# Editing a nanobody against a DUF434 protein

The target is a DUF434 domain-containing protein from Thermococci.

Target sequence: MLIDAYRDLKYLLNRGYRKKYALEFVANHYRLTKGERYLLARCAFSDEWIDEVRRKLLRPEELGGRVLGIDGFNVLITLESLLEGRAILCEDGLVRDLKYQGRYRLNEGTERLIGDLARALAGLGVEKAVFFYGSAVPKSGEVKGLTEKALLREGVNSEVRLVKSPDFELKAFETVATADIGIISKVPHVFDLAAYVGRLAGWEAGDLFELLEKT

Starting nanobody, numbered sequentially along the chain: QVQLVESGGSLVQPGGSLRLSCAASGRIFFLYTMGWFRQAPGKEREFVAAIDLGDGSTNYADSAKGRFTLSRDNTKNTVYLQMNSLKPDDTAVYYCAAQIGGFDSADPNDYSYWGQGTQVTVSS

Co-folded model of the target and the binder:
């Protein structure tokens, strides 16, 4: 059962077992589907990690005067998932998509989502917004251009960069907008920009435990 | 909390048509693929067709191509399987199923939610 698998996984994580191995054992025992395994991998965490993220997460009113590094495609794919009603609030308090192997793809709705981001950033009062888009993502130059245009329109002091590794660049920032656990572990402050924009738009994430109790 | 309810199964003559429907209810925000499988007596459950709930793209088993059409109505959270040119070999219990995430649409082991099934019988 999925809820039982979650409970066993949580117990093991809180005992210091590495998630990769604990999840493999639990998923095989309960014969979880690939989707169920992916859900737990993405959204279930040790209590220690949950506490770490809680200490790092900033409220919107705490962003004034800060330089914000933005994990561009990570934020866009999460925001798109919120619009579609397919994002989930994970155990560590961050909203994430559940798209297996999904990459953000430029589409008819991209300019709107970027507009929503720019308006939200203007309202937050950041000193500077620095977007990083991975250069290997198809049409990333077009996404950069759309982002620059929207930020200029809203009067947000900003820089938008195409880079080989957004992860590498973002680790140098004090405050980062991302849901990527590898980046979160390396920076002192995190802001869930996609979730904030979604709240302003009236888009809600689903709750993890509603899904876990599917029986 | 996710329920899938099939309907439309019936007795039909060879060459006839049927439309099956599957209504999804409950907390469905995490469903990325809905599909149809079928199982004849003494046989393994086999893939029939699946649809991506995001972009509407479809995938059909070879036995279904050209005869079956899968469509959806997002306003009712319902998918439809239109089955034409039915043959006795199509006789089976037809199951609606749904996936968390977008994994292999043809592998029944990747589907987390299943309906109760609806009987389709094609006989002369």
């Amino acid at each position: 059962m999925l809820i039982d698998a979650y409970r066993d996984l949580k117990y093991l994580l809180n005992r210091g077992y590495r998630k990769k191995y604990a999840l493999e054992f639990v998923a095989n025992h309960y014969r979880l589907t690939k989707g169920e395994r992916y859900l737990l991998a993405r959204c279930a965490f040790s209590d220690e990690w949950i506490d770490e993220v809680r200490r790092k997460l900033l409220r919107p009113e705490e962003l004034g005067g800060r330089v914000l590094g933005i994990d561009g495609f990570n934020v866009l794919i999460t925001l798109e998932s919120l619009l579609e009603g397919r994002a989930i609030l994970c155990e560590d308090g961050l909203v994430r998509d559940l798209k297996y192997q999904g990459r953000y793809r430029l589409n008819e709705g991209t300019e709107r989502l970027i507009g929503d981001l720019a308006r939200a950033l203007a309202g937050l009062g950041v000193e500077k917004a620095v977007f990083f888009y991975g250069s290997a993502v198809p049409k990333s130059g077009e996404v950069k251009g759309l982002t620059e245009k929207a930020l200029l329109r809203e009067g947000v002091n900003s820089e938008v960069r195409l880079v080989k590794s957004p992860d590498f660049e973002l680790k140098a920032f004090e405050t980062v907008a991302t849901a990527d656990i590898g980046i979160i572990s390396k920076v002192p402050h995190v802001f869930d920009l996609a979730a904030y924009v979604g709240r302003l738009a009236g888009w809600e994430a689903g709750d993890l435990f509603e899904l876990l109790e599917k029986t | 909390q996710v329920q899938l309810v099939e309907s439309g199964g019936s007795l039909v003559q060879p060459g006839g048509s049927l439309r099956l429907s599957c209504a999804a209810s409950g907390r469905i925000f995490f469903l990325y693929t809905m599909g149809w499988f079928r199982q004849a007596p003494g046989k393994e459950r086999e893939f029939v067709a699946a649809i991506d709930l995001g972009d509407g793209s479809t995938n059909y088993a070879d036995s279904a191509k050209g005869r079956f059409t899968l469509s959806r109505d997002n306003t009712k959270n319902t998918v439809y399987l239109q089955m034409n040119s039915l043959k006795p070999d199509d006789t089976a219990v037809y199951y609606c199923a749904a996936q968390i995430g977008g994994f292999d649409s043809a592998d029944p082991n990747d589907y987390s939610y299943w309906g109760q099934g609806t009987q389709v019988t094609v006989s002369s």

All structures and binding outcomes described here are computed predictions, not measurements.

## Step 1: Y32D, G54Q and D110S

Together, Y32D, G54Q and D110S are predicted to be strongly deleterious. In the starting nanobody, Tyr32 of CDR1 lies against target Arg86, Leu98 and Lys99 and hydrogen-bonds to the Arg86 backbone. Gly54 of CDR2 only grazes that arginine, while Asp110 of CDR3 forms a salt bridge with target Lys34.

The variant cannot be placed reliably on the target. Losing both an aromatic ring and a charge pair is a plausible cause, though the edits cannot be judged separately. The starting design remains the parent sequence.

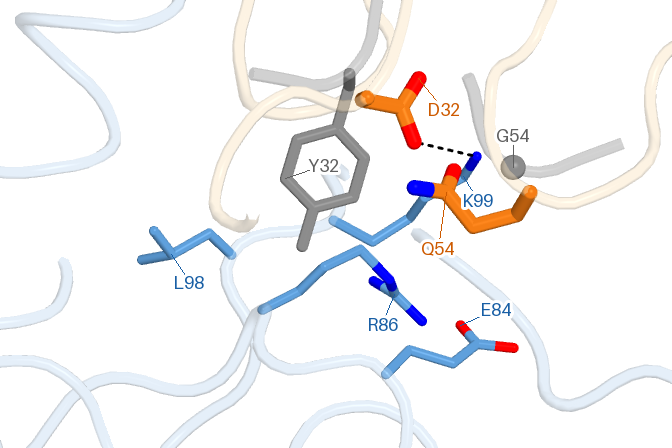
Y32D and G54Q near target Glu84, Arg86, Leu98 and Lys99, with old side chains in gray, new ones in orange and target residues in blue. Throughout, dashed lines are the polar contacts of just the one model drawn; some don't hold up in repeat predictions, and the text doesn't count them.

## Step 2: F29Y, F30G and G54Q

With F29Y, F30G and G54Q, predicted binding is much stronger. In CDR1, Tyr29 keeps the old phenylalanine's contacts with target Ile88 and Gly206. Positions 29 and 30 both leave target Leu211, and Gly30 makes a main-chain hydrogen bond with the backbone of target Arg86. In CDR2, Gln54 reaches where glycine could not, hydrogen-bonding to target Glu84 and Lys99. Binder Tyr32 also moves its hydrogen bond from the Arg86 backbone to target Ser81.

Glycine's flexibility may let CDR1 settle against the target loop while glutamine adds a polar anchor, but the gain belongs to the set. All three edits enter the parent sequence.

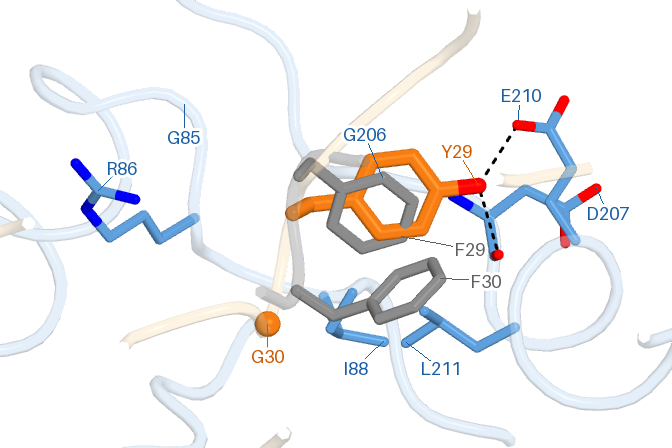
F29Y and F30G with target Arg86, Ile88, Gly206 and Leu211.

## Step 3: I28N, Y32F and Y113K

The predicted effect of I28N, Y32F and Y113K is strongly negative. The nanobody shifts, and Asn28 meets target Leu211, whereas the isoleucine skimmed target Gly85 and Arg86. Phe32 lacks the hydroxyl that bonded to target Ser81 and leaves the tyrosine's site, only brushing Leu211. In CDR3, Tyr113 rested against target Lys214, but Lys113 finds no lasting partner, perhaps because like charges repel.

Binder Gly30 also loses its backbone bond, so the disruption spreads beyond the edited residues. None of the edits is kept.

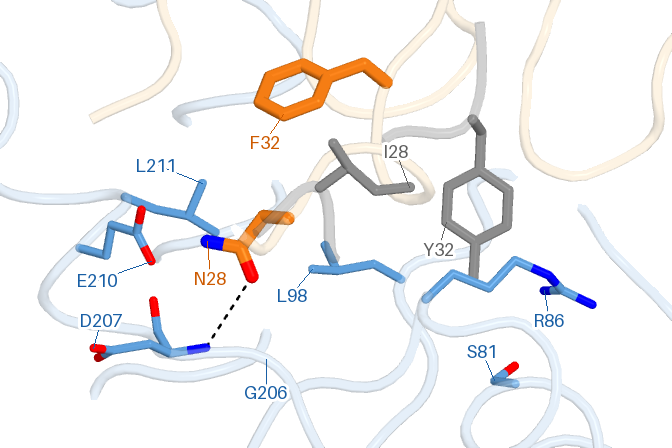
Y32F and I28N with target Ser81, Arg86, Leu98 and Leu211.

## Step 4: Y29F, Q54S and S112A

Predicted binding weakens with Y29F, Q54S and S112A. In a shifted pose, binder Phe29 trades the packing on target Ile88 and Gly206 for a faint touch on Gly85. Ser54 still bonds to target Lys99 but no longer to Glu84. Ala112 in CDR3 lies against target Glu36, unable to make the serine's hydrogen bonds to it and Thr33.

The backbone bonds from binder Gly30 and Leu31 to target Arg86 disappear too. New packing by binder Gln1 and Ile28 apparently does not cover these losses, and the parent sequence stands.

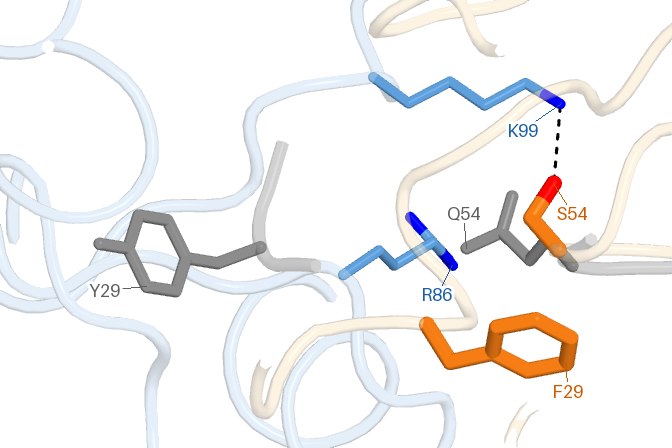
Y29F and Q54S near target Arg86 and Lys99, with the old binder superimposed on the new pose.

## Step 5: L31R, G101A and D110S

The combination of L31R, G101A and D110S is predicted to be highly deleterious. In the parent sequence, the Leu31 backbone bonds to target Arg86, Gly101 sits at the edge of target Leu98, and Asp110 pairs with target Lys34.

No dependable pose emerges for the variant. A positive charge near Arg86, crowding from the added methyl group or the missing salt bridge could each contribute. The edits are dropped.

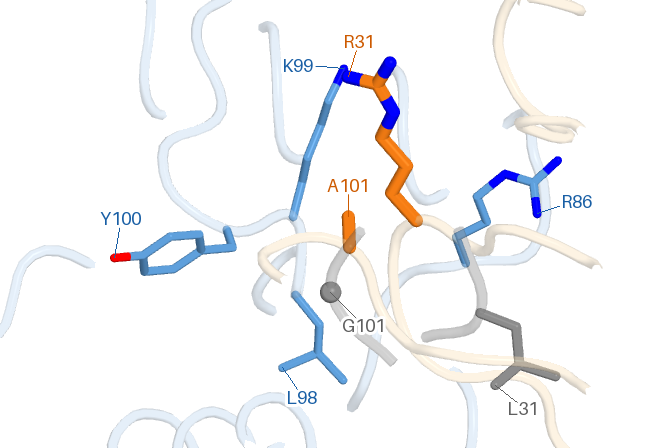
L31R and G101A overlaid on the earlier pose, beside target Arg86, Leu98, Lys99 and Tyr100.

## Step 6: F103Y

F103Y has a negative predicted effect. Phe103 of CDR3 nestles among target Lys34, Gly35, Tyr38 and Tyr100, and the tyrosine keeps all of these except Tyr38. A hydroxyl needs both room and a polar partner, and this site may offer neither. Phenylalanine stays.

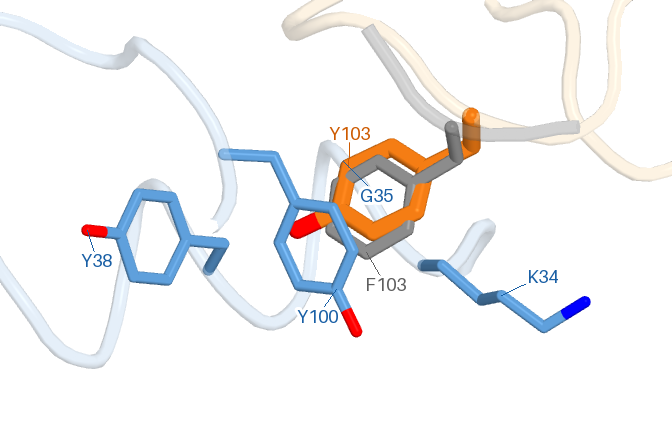
F103Y among target Lys34, Gly35, Tyr38 and Tyr100.

## Step 7: S112A

On its own, S112A gives weaker predicted binding. Binder Ser112 hydrogen-bonds to target Thr33 and Glu36, while alanine manages only a glancing contact with target Lys214. Because the edit removes just a hydroxyl, it suggests that those bonds matter, which step 4 could not establish. Serine is retained.

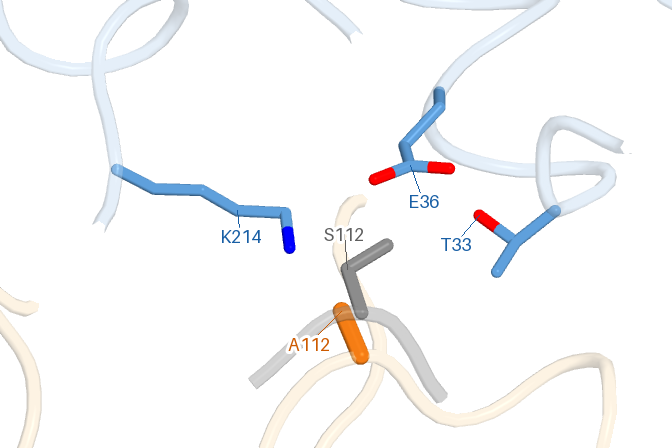
S112A with target Thr33, Glu36 and Lys214.

## Step 8: L53D

L53D is predicted to be deleterious. Leu53 of CDR2 rests against target Arg86, and aspartate keeps that contact while adding a salt bridge, so the contacts alone do not explain the result. One possibility is that stripping water from the carboxylate costs more than the charge pair returns. The parent sequence keeps leucine.

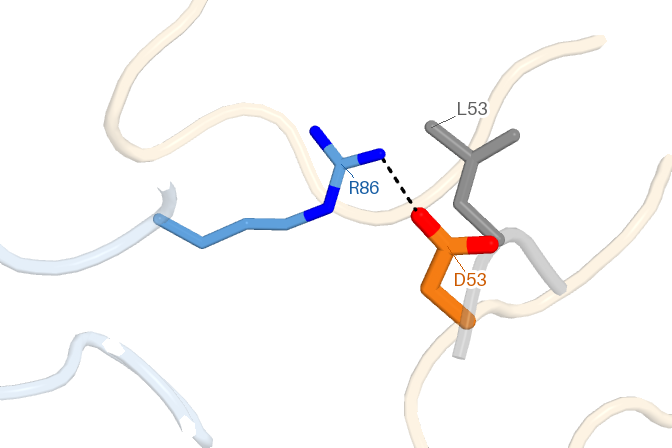
L53D beside target Arg86.

## Step 9: I100N, Y111N and S112Y

Predicted binding is far weaker after I100N, Y111N and S112Y, all in CDR3. Beforehand, binder Ile100 sits against target Gly35, Tyr111 lightly touches target Thr33, and Ser112 bonds to target Thr33 and Glu36.

The variant's placement is too uncertain to read new contacts from. Making a hydrophobic contact polar while putting a large ring in a serine's place may spoil the loop's fit. All three edits are discarded.

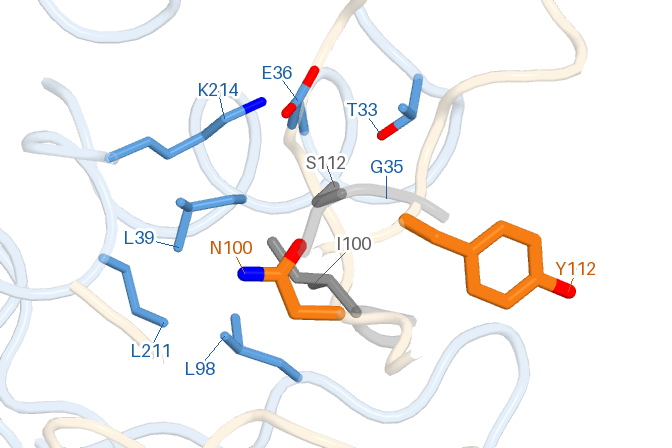
I100N and S112Y overlaid on the earlier pose, near target Thr33, Gly35, Glu36 and Leu98.

## Step 10: Y32E

For Y32E, the predicted effect is negative. Binder Glu32 forms a salt bridge with target Arg86 and still touches Lys99, but gives up the tyrosine's bond to target Ser81 and its packing on Leu98. Neighboring binder Leu31 loses its backbone bond to Arg86.

As in step 8, pairing an acid with this arginine brings no net gain. A broad ring probably suits the site better, and Tyr32 stays.

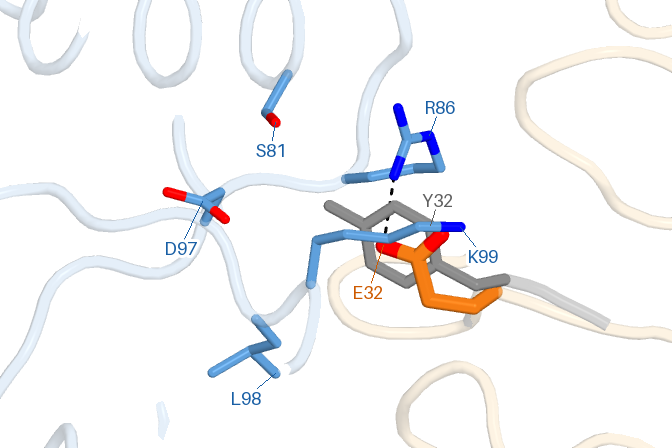
Y32E with target Ser81, Arg86, Leu98 and Lys99.

## Step 11: Y32W

Y32W is predicted to be roughly neutral. Like tyrosine, tryptophan lies against target Arg86, Leu98 and Lys99, though it hydrogen-bonds to the Leu98 backbone instead of Ser81. Elsewhere, some packing is gained and some lost.

Read alongside step 10, this suggests that the site accepts either aromatic ring bearing a hydrogen-bond donor. With no clear advantage to the edit, the parent sequence is unchanged.

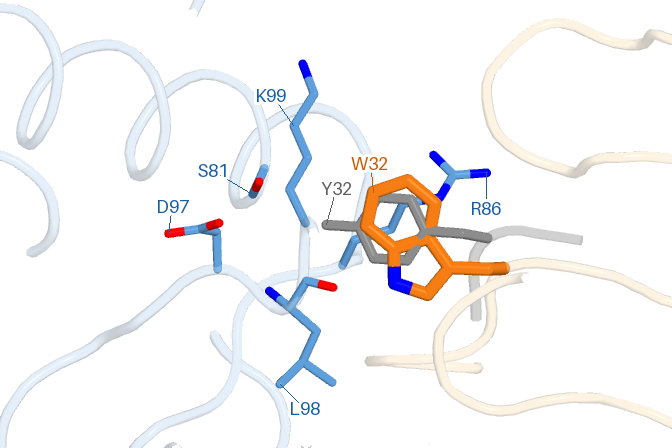
Y32W with target Ser81, Arg86, Leu98 and Lys99.

## Step 12: I100L

I100L is predicted to be beneficial. Binder Ile100 packs against target Gly35, and leucine extends that contact to target Glu36 and Leu98. Binder Tyr29 also picks up target Gly85.

The two side chains are equal in size, but leucine branches farther from the backbone, which may fit this surface more closely. I100L joins the parent sequence.

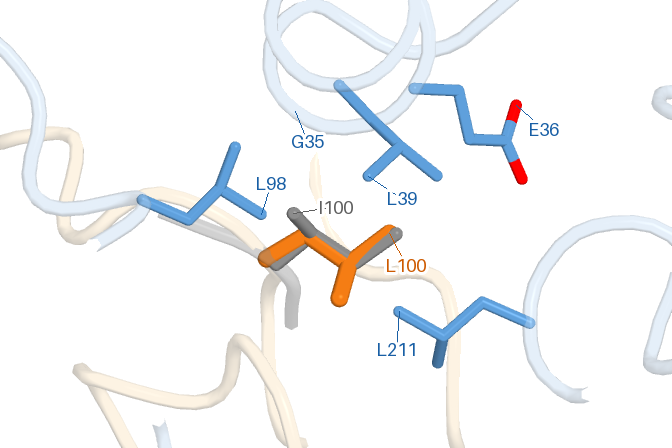
I100L with target Gly35, Glu36, Leu39 and Leu98.

## Step 13: G102D

The predicted effect of G102D is positive. Glycine at this CDR3 position hardly reaches target Tyr100. Aspartate lies along target Lys99, Tyr100 and Gln101 and hydrogen-bonds to the backbone of target Tyr100, Gln101 and Gly102. Its own backbone bonds to Gln101 as well.

A carboxylate is well suited to accepting bonds from consecutive backbone NH groups, which probably explains the gain. G102D is carried forward.

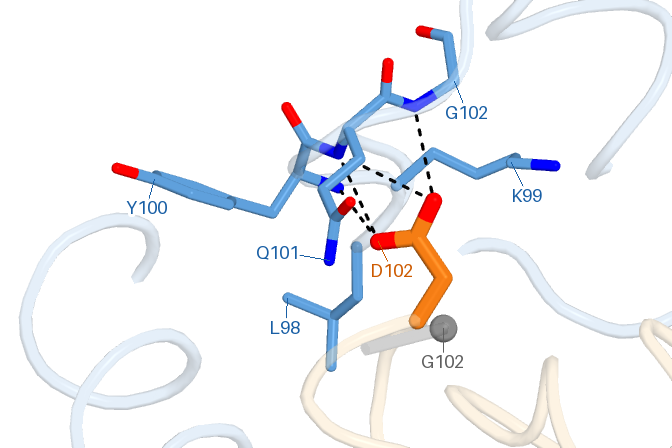
Binder edit G102D beside the target loop from Leu98 to Gly102.

## Step 14: D110F

D110F makes predicted binding much weaker. Phenylalanine still touches target Lys34 but cannot form the aspartate's salt bridge. Farther away, binder Tyr29 loses target Gly85 and Ala205, and the binder Asp102 backbone loses its bond to target Gln101.

The charge pair appears important, consistent with steps 1 and 5, although the ring's bulk may add to the harm. Asp110 is kept.

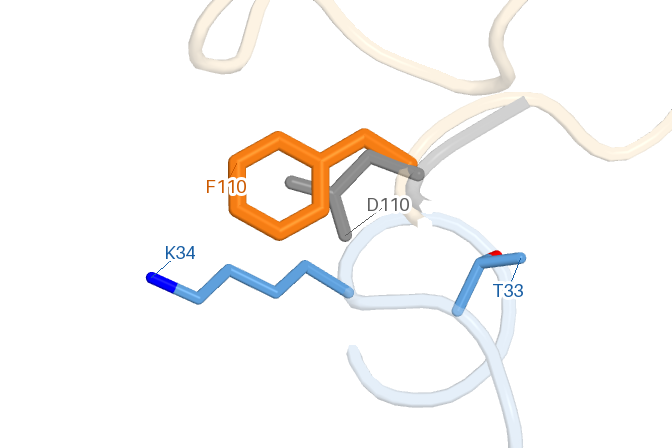
D110F beside target Thr33 and Lys34.

## Step 15: Y29Q, G30L and L53D

Taken together, Y29Q, G30L and L53D have a strongly negative predicted effect. In the parent sequence, Tyr29 now spans target Gly85, Ala205, Gly206 and Leu211, of which glutamine keeps only Gly85. Binder Leu30 touches target Arg86 and Leu211 but lacks the glycine's backbone bond, and Asp53 replaces packing on Arg86 with a salt bridge.

The nanobody shifts, and its Tyr32 loses the bonds to target Ser81 and Leu98. L53D was already unfavorable alone, so the share due to the CDR1 edits is uncertain. None is adopted.

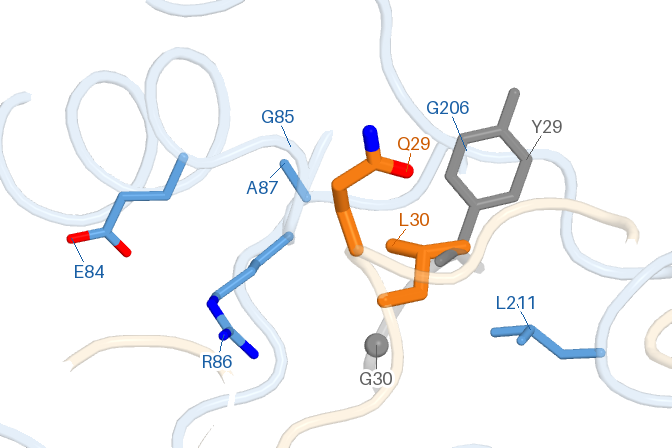
Y29Q and G30L near target Gly85, Arg86, Gly206 and Leu211, with the old binder superimposed on the new pose.

## Step 16: I28S, L31F and Y113V

I28S, L31F and Y113V are jointly predicted to be deleterious. Binder Ile28 packs against target Arg86 and binder Tyr113 against target Lys214, and their smaller replacements scarcely reach these partners. Phe31 preserves the backbone bond to Arg86 and adds contact with target Leu211. Meanwhile, binder Gln54 lets go of target Glu84 and bonds to Glu80.

The lost packing may outweigh the additions, though no single edit can be blamed. The parent sequence stays as it is.

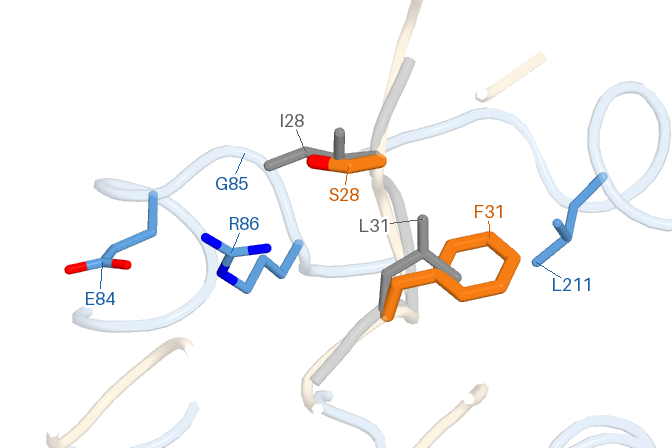
L31F and I28S with target Glu84, Gly85, Arg86 and Leu211.

## Step 17: Q54G

The reversion Q54G weakens predicted binding. Binder Gln54 lies against target Glu80 and Glu84 and hydrogen-bonds to Glu84 and Lys99, whereas glycine retains only a trace of contact with Glu84. The salt bridge from binder Asp52 to Lys99 also goes, as do the bonds from binder Tyr32 to target Leu98 and from binder Asp102 to target Gly102.

This isolates one edit from step 2 and supports a role for glutamine, whose amide can donate to an acid while accepting from a lysine. Gln54 remains.

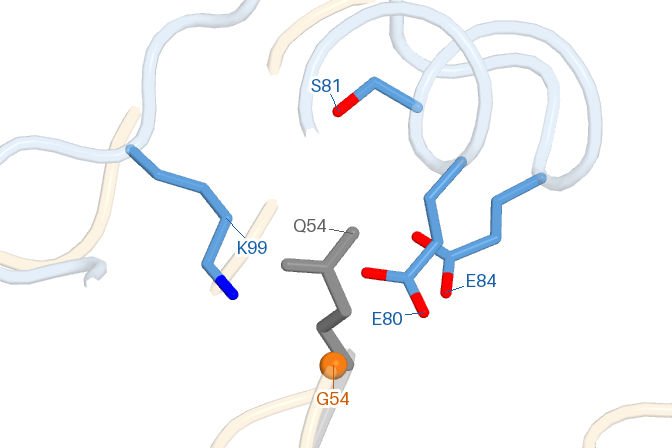
Q54G with target Glu80, Ser81, Glu84 and Lys99.

## The resulting design

The best design overall comes from step 13 and carries F29Y, F30G, G54Q, I100L and G102D. Its predicted binding is much stronger than that of the starting nanobody, and its interface is modelled with confidence.

Final sequence: QVQLVESGGSLVQPGGSLRLSCAASGRIYGLYTMGWFRQAPGKEREFVAAIDLQDGSTNYADSAKGRFTLSRDNTKNTVYLQMNSLKPDDTAVYYCAAQLGDFDSADPNDYSYWGQGTQVTVSS

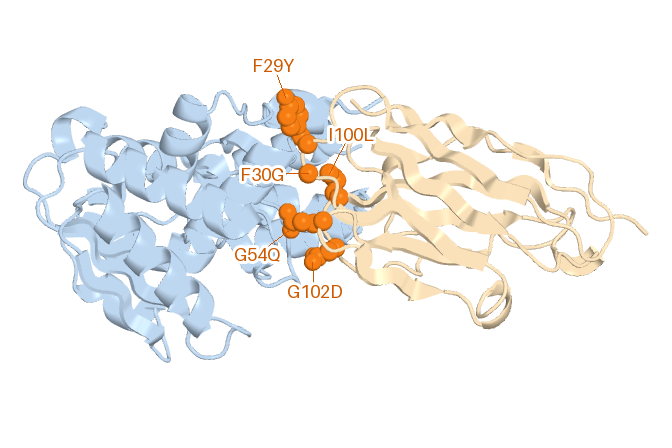
The final complex, with the target in pale blue, the binder in pale orange and the side chains that differ from the start as orange spheres.

## What this target wants from a binder

In CDR1, the predictions favor backbone bonds from Gly30 and Leu31 to target Arg86, flanked by packing from Ile28 and Tyr29, although these positions were only edited in groups. Position 32 does best with an aromatic hydrogen-bond donor, either tyrosine or tryptophan.

In CDR2, they favor hydrophobic Leu53 against target Arg86 and the Gln54 amide between target Glu84 and Lys99. Binder Asp52 and Asp55 form modelled salt bridges with target Lys99 and Arg105, respectively, but were never varied.

In CDR3, the favored residues are leucine at 100 for its shape, aspartate at 102 for the target's loop backbone, and phenylalanine at 103 against target Tyr38. Asp110 supplies the charge for target Lys34, and Ser112 a small hydroxyl for target Thr33 and Glu36.

The predictions argue against acids at binder positions 32 and 53, even when they pair with Arg86. They also disfavor adding a hydroxyl at 103, removing the one at 112, giving up Gln54 or Asp110, and combining edits that break the backbone bonds of CDR1.